Mutating a nanobody against a redoxin family protein

The starting design is a 126-residue nanobody that sets all three CDR loops against its target, a redoxin family protein from Actinomycetes.

Target sequence: MSLRAVSTLVAGAVLVLTGCSTGVADGDSEGSEGSTGDGSTGSVATPPETDLAFTAETLDGSPFDGETLAGRPAVLWFWAPWCPTCRAQAPGVSRLAEQYDGQVSVVGVGGLADEGDIRDFAVQVDGPTHLIDEDGEVWRHFGVTAQSTYLVLDADGGVVAEGYLDDHVLADKVEGLVG

Starting design: QVQLVESGGGLVQAGGSLRLSCAASGNILGIDSMGWYRQTPGSQRELVATIIAFGENSAGNTNYVDSVKGRFTISGDNAKNTVYLQMSSLKPEDTAVYYCNLKLHKPKSPDEIDYWGQGTQVTVSS

A model of the two together, with the target as the first chain:
Amino acid sequence: MSLRAVSTLVAGAVLVLTGCSTGVADGDSEGSEGSTGDGSTGSVATPPETDLAFTAETLDGSPFDGETLAGRPAVLWFWAPWCPTCRAQAPGVSRLAEQYDGQVSVVGVGGLADEGDIRDFAVQVDGPTHLIDEDGEVWRHFGVTAQSTYLVLDADGGVVAEGYLDDHVLADKVEGLVG
Amino acid sequence: QVQLVESGGGLVQAGGSLRLSCAASGNILGIDSMGWYRQTPGSQRELVATIIAFGENSAGNTNYVDSVKGRFTISGDNAKNTVYLQMSSLKPEDTAVYYCNLKLHKPKSPDEIDYWGQGTQVTVSS
């Protein structure tokens, strides 16, 4: 039977020896592929510290100070008004915002569309504090590149989860932070 | 200014495994999907696998061509904007150039633009 990896097979054909072992996802010894301070995730060696020093405008036109999220668990939900997955997420996000009112901050960050479209979607989703991020500044602040993304934070600002989460997974994460 | 950096191709014996990776960098906001396509000389590029969302339970957001189901697995890493293709039980028929694809939404729009990597050769010997 044949061997893998380094091959001396030469039948006049050019043999390209490609070692898959170097650097292939094994930077665990280096720890932090998710660099601290950049909104990176997946680092275990040092808890990712969430930078909450941002400002934004709420749906009602009031200023929002990101540092007010400190001291309480938070769910940030990054959405676009044209996004079918985001529309499907909205009822679950609303339920969590109502269920954990006063215990967990649930913040929707609308983007990737004109301000009017963002506002039109936001008024239909009760519960979350809605931020209007037409220019993507809050998205970039957290390093979020795709709609339908969650960022789940504990009370100390540690990242518990990020990315897409099924409704039940999100609910379980939030329950764990309160309980 | 979007760049896709592919790695992991090479020569492998039938029954073996390879892991491809593709990291997206540059002005990336509004990712729709990432994926892998492959092409043999004289043929059109064909879909291998796509992934729509990265997360803890993203299995329902993947799609595979029938010929690779059960043998190839696509996964992603949100922190690195990177997609992986784990290829197992490789067959000579899997020999092709594999291309990374990124579908990115145009600014403030659901409309998409495709970006492609340069391709990486996978050769499966019998």

Numbering runs sequentially along each chain, not by an antibody scheme, and residues are the binder's unless marked as the target's. In CDR1, G30 and I31 form backbone hydrogen bonds with target T145, while L29 rests against target L112 and W139. CDR2 lies along target Y164 and reaches target K173. CDR3 covers target W82 and the loops around target L112 and E134. Every structure and effect described here comes from computational prediction, not measurement.

1. H105 in CDR3 rests against target W82. Does H105M impair predicted binding? Result: Yes, severely. The model no longer places the binder reliably, perhaps because a flexible methionine cannot replace a flat ring against tryptophan. The starting design remains the baseline.

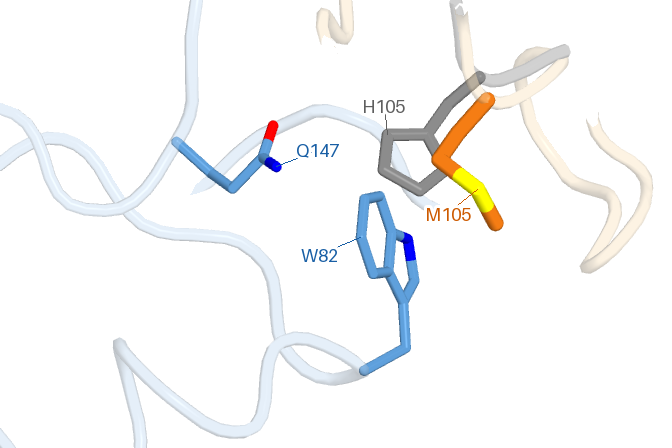
H105M overlaid on the earlier pose near target W82 and Q147, with the old side chain gray, the new one orange and target residues blue. Throughout, dashed lines are the polar contacts of just the one model drawn; the text goes by what most predictions agree on, which may be fewer bonds.

2. E56 touches target L165 and forms a salt bridge with target K173, while H105 meets target W82. Can E56L with H105V be regarded as beneficial for predicted engagement? Result: No, the pair is highly detrimental. No dependable pose emerges, and losing either the charge or the ring could be responsible.

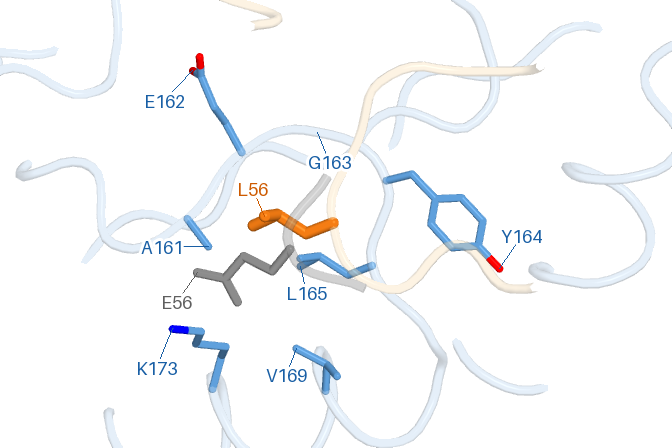
E56L overlaid on the earlier pose, near target residues including L165 and K173.

3. L29 nestles against target L112 and W139, and S109 grazes target W82 and L112. How is predicted binding affected by L29F with S109D? Result: Very negatively. The binder's placement becomes uncertain. A bulkier ring or a new charge beside hydrophobic residues may fit poorly.

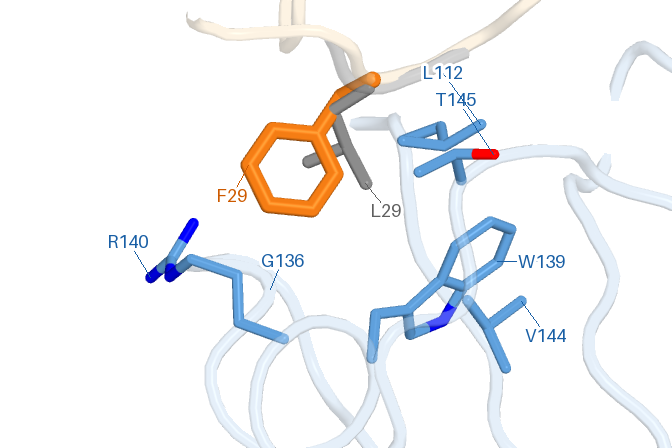
L29F overlaid on the earlier pose, near target residues including L112 and W139.

4. H105 lies against target W82. Does H105I impair modelled binding? Result: Yes, greatly, and the candidate has no trustworthy pose. Since methionine also fails, hydrophobicity alone seems insufficient; histidine's shape or polarity probably matters.

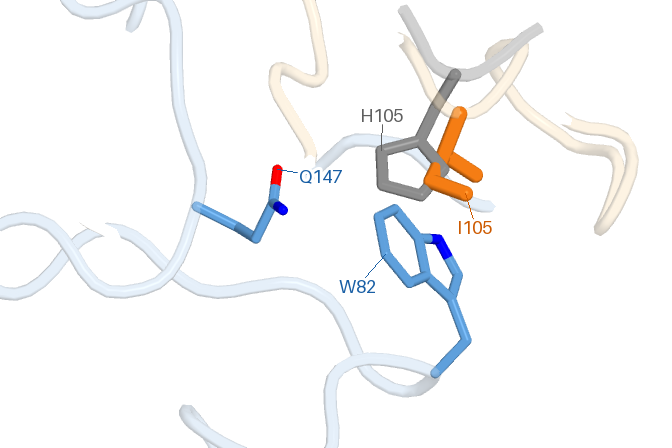
H105I beside target W82 and Q147.

5. In CDR2, A53 touches target Y164, and F54 pairs with that residue backbone to backbone. Can A53H with F54I be regarded as beneficial for predicted engagement? Result: Yes, and this candidate becomes the baseline. In a shifted pose, H53 contacts target T85 as well as Y164, while I54 keeps the backbone bond. Histidine's longer reach may help, although neither mutation is tested alone.

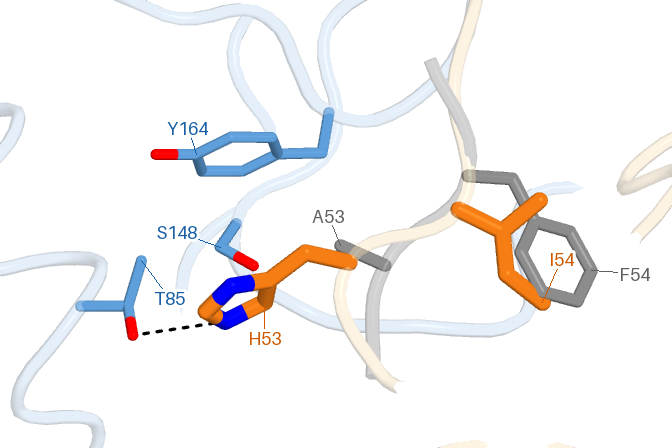
A53H and F54I with target T85, S148 and Y164.

6. E56 pairs its charge with target K173. How is predicted binding affected by E56I? Result: Negatively. I56 settles against target A161 and E162 as the binder moves. K108 gains a salt bridge to target D114, but H53 leaves target T85 and I54 loses its bond to target Y164. The glutamate probably helps keep CDR2 aligned.

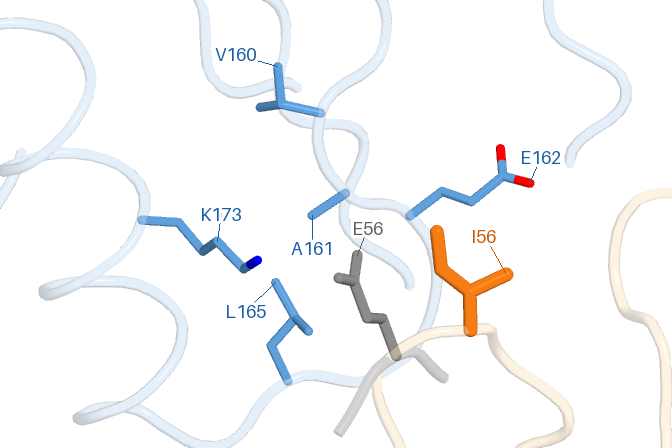
E56I among target residues including A161, E162 and K173.

7. L29 contacts target L112 and W139, and G30 bonds to the backbone of target T145. Does L29H with G30K impair predicted binding? Result: Yes, severely. No reliable complex is found. Histidine may be too polar for this patch, or lysine may crowd the closely paired backbones.

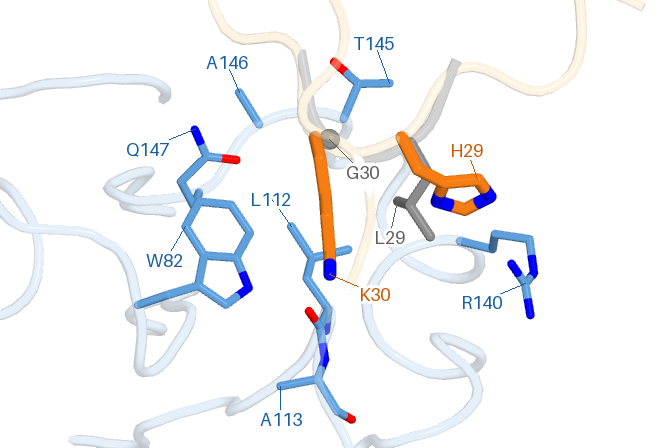
L29H and G30K overlaid on the earlier pose, near target residues including L112 and T145.

8. G55 skims target E162, G163 and Y164, while S109 brushes target W82 and L112. Can G55N with S109W be considered beneficial for modelled engagement? Result: No, it is strongly detrimental. The model cannot settle on a pose, possibly because one or both sites lack room for a larger residue.

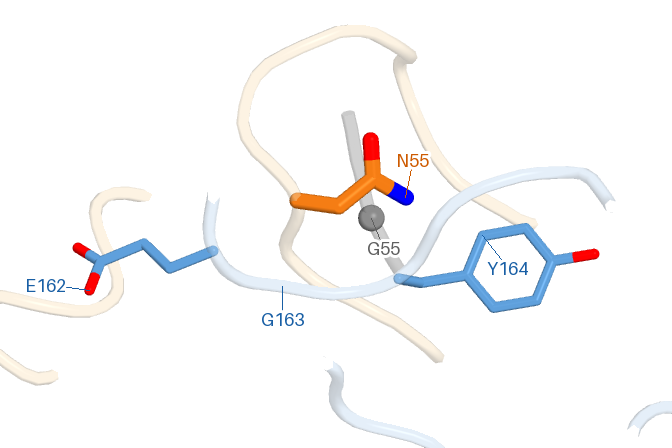
G55N beside target E162, G163 and Y164.

9. I54 bonds to the backbone of target Y164, and E56 pairs with target K173. How is predicted binding affected by I54F with E56I? Result: Negatively. The binder shifts, leaving F54 only grazing target G163, while I56 lies against target E162 and bonds to its backbone. As with E56I alone, new contacts apparently fail to make up for those lost.

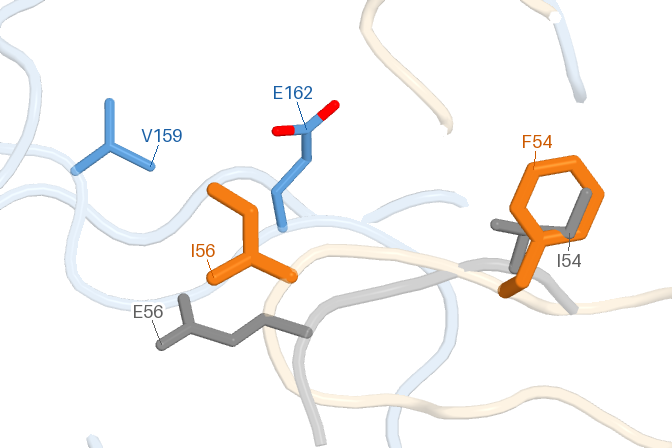
I54F and E56I near target V159 and E162, with the earlier binder overlaid on the new pose.

10. L29 sits against target L112 and W139, while I54 bonds to target Y164. Does L29Y with I54K impair computed binding? Result: Yes, greatly, leaving no credible pose. Tyrosine may be too bulky, or lysine's charge unwelcome. Because L29 always changes alongside another residue, its own role remains uncertain.

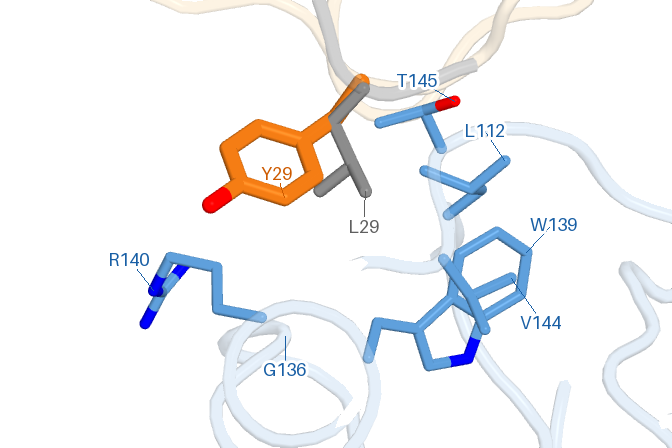
L29Y among target residues including L112 and W139.

11. K108 lies along target L112 and A113 and forms a salt bridge with target E134; P110 touches target W82. Can K108R with P110G be regarded as beneficial for predicted engagement? Result: No, it is highly detrimental. Placement becomes unreliable even though the charge is preserved. Arginine's broader tip may fit badly, or glycine may loosen CDR3.

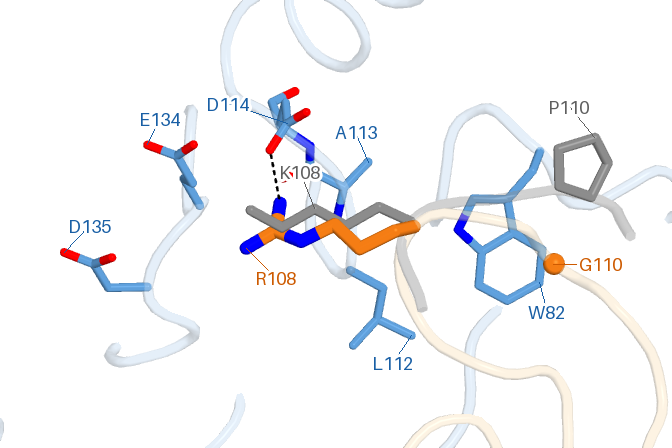
K108R and P110G with target residues including W82, L112 and E134.

12. N57 has only glancing contact with target V169 and K173. How is modelled binding affected by N57I? Result: Negatively. I57 finds no lasting partner, and in the altered pose H53 loses target T85 and I54 its bond to target Y164. Asparagine may therefore support the shape of CDR2.

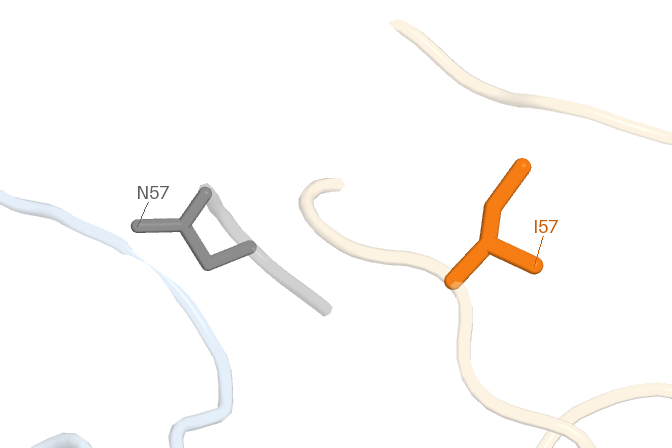
N57I with the earlier binder overlaid on the new pose and no target residue near enough to draw.

13. I54 holds target Y164 through its backbone. Does I54V impair predicted binding? Result: No; it is left about the same, and the baseline keeps I54. The pose moves but the hydrogen bond survives. Both residues are beta-branched, which may favor the extended backbone suited to this pairing.

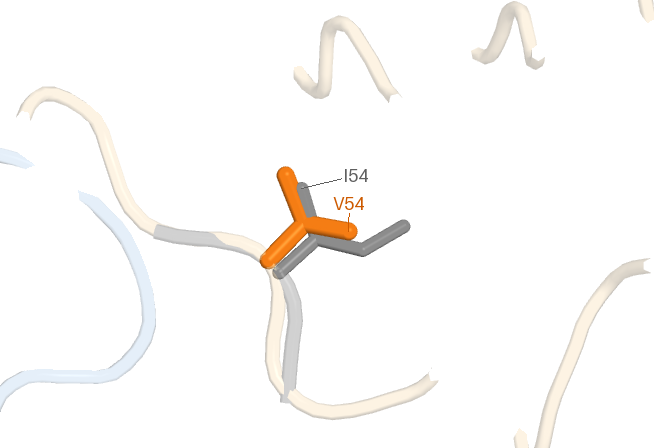
I54V, with no target residue near enough to draw.

14. I54 bonds to target Y164, and N57 brushes target V169 and K173. Can I54L with N57K be considered beneficial for predicted engagement? Result: No, it is detrimental. The binder shifts, and neither new residue keeps a stable contact. Lost beta-branching or a positive charge near target K173 could contribute, as could simply removing the asparagine.

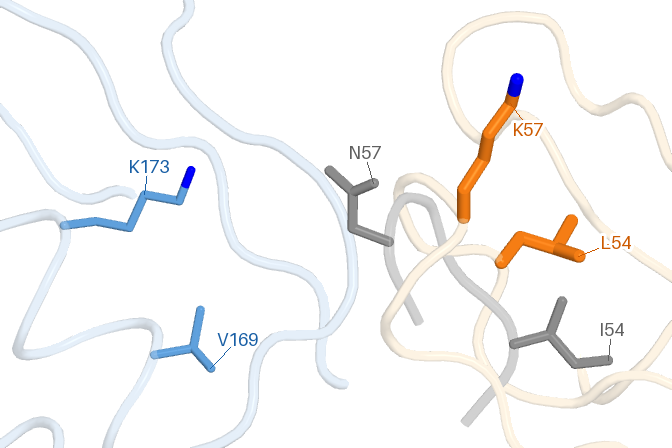
I54L and N57K with target V169 and K173.

15. S109 lightly touches target W82 and L112. How is predicted binding affected by S109Y? Result: Very negatively. Y109 makes no consistent contact. In the changed pose P107 reaches target L112, but K108 stops resting on target L112, A113 and E134. The large ring probably displaces CDR3, consistent with the earlier tryptophan candidate.

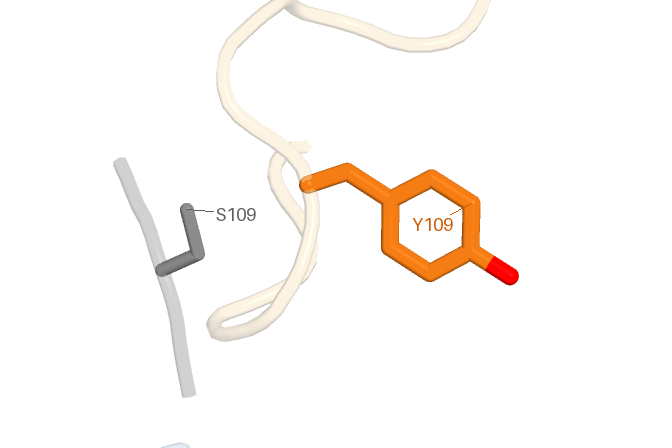
S109Y with the earlier binder overlaid on the new pose and no target residue within drawing range.

16. D32 in CDR1 just reaches target Q147, and P110 rests on target W82. Does D32E with P110S impair predicted binding? Result: No, it improves it, and both mutations join the baseline. E32 hydrogen-bonds to target Q147 and S110 stays against target W82, although K108 slips off target L112 as the pose adjusts. Glutamate's extra length plausibly helps, but the two contributions cannot be separated.

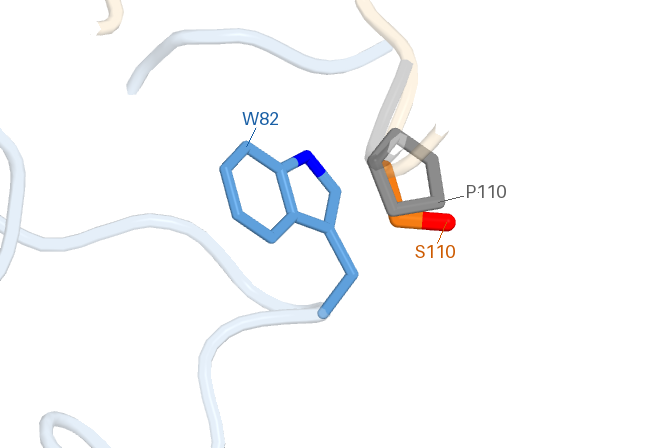
P110S beside target W82.

17. S58 in CDR2 skims target Y164 and D166. Can S58G be regarded as beneficial for predicted engagement? Result: Yes, and it is carried into the baseline. The pose shifts and G58 has no persistent target contact, so contacts do not explain the gain. Glycine may let the loop turn more easily.

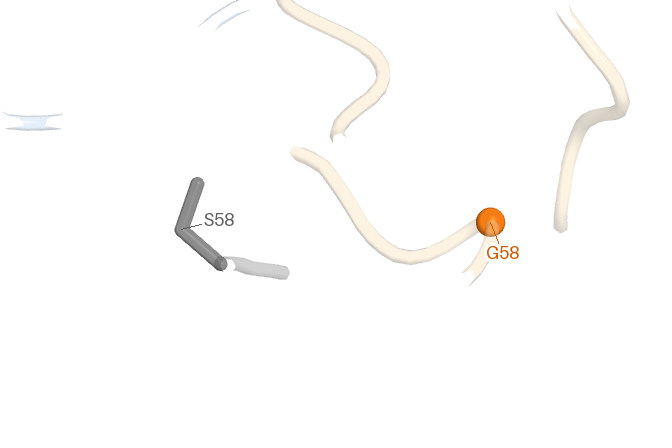
S58G with the earlier binder overlaid on the new pose and no target residue close enough to show.

18. G55 grazes target E162 and Y164, while K108 touches target A113 and forms salt bridges with target E134 and D135. How is predicted binding affected by G55F with K108Y? Result: Very negatively. F55 lies against target Y164 and Y108 against target L112, A113 and E134, but the salt bridges vanish and the shift takes L29 off target L112. Aromatic packing seems a poor exchange for charge pairing, though replacing the glycine may also matter.

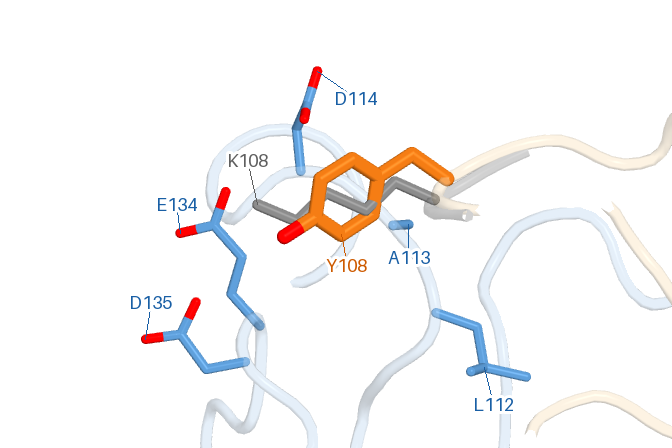
K108Y with target L112, A113, D114, E134 and D135.

The best design overall is candidate 17, which carries D32E, A53H, F54I, S58G and P110S. It is predicted to bind far better than the starting design, with a confidently modelled interface.

Final design: QVQLVESGGGLVQAGGSLRLSCAASGNILGIESMGWYRQTPGSQRELVATIIHIGENGAGNTNYVDSVKGRFTISGDNAKNTVYLQMSSLKPEDTAVYYCNLKLHKPKSSDEIDYWGQGTQVTVSS

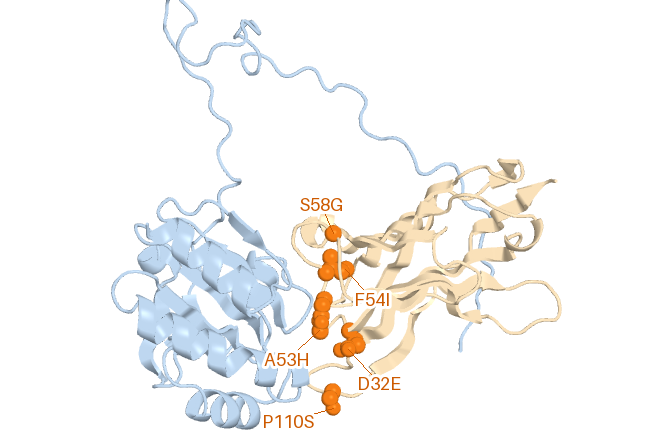
The final complex, with the target pale blue, the binder pale orange and side chains that differ from the start as orange spheres.

Against this target, the predictions favor a CDR1 that pairs G30 and I31 with the backbone of target T145, supported by I28 and framework N81. They favor keeping leucine at 29 against target L112 and W139. Glutamate at 32, reaching target Q147, is favored in combination with serine at 110.

In CDR2, they favor histidine at 53, which touches target Y164 and in the final design hydrogen-bonds to target T85, together with isoleucine or valine at 54. Glutamate suits 56, opposite target K173, followed by asparagine at 57 and glycine at 58. In CDR3, they favor histidine at 105 against target W82, lysine at 108 facing acidic target E134 and D135, and a small serine at 109, whose backbone bonds to target L112 in the final design.

The predictions most clearly disfavor aliphatic replacements for H105, isoleucine at 56 or 57, and a bulky ring at 109. Replacing L29, G30, G55 or K108 also looks risky, although that evidence comes only from paired mutations.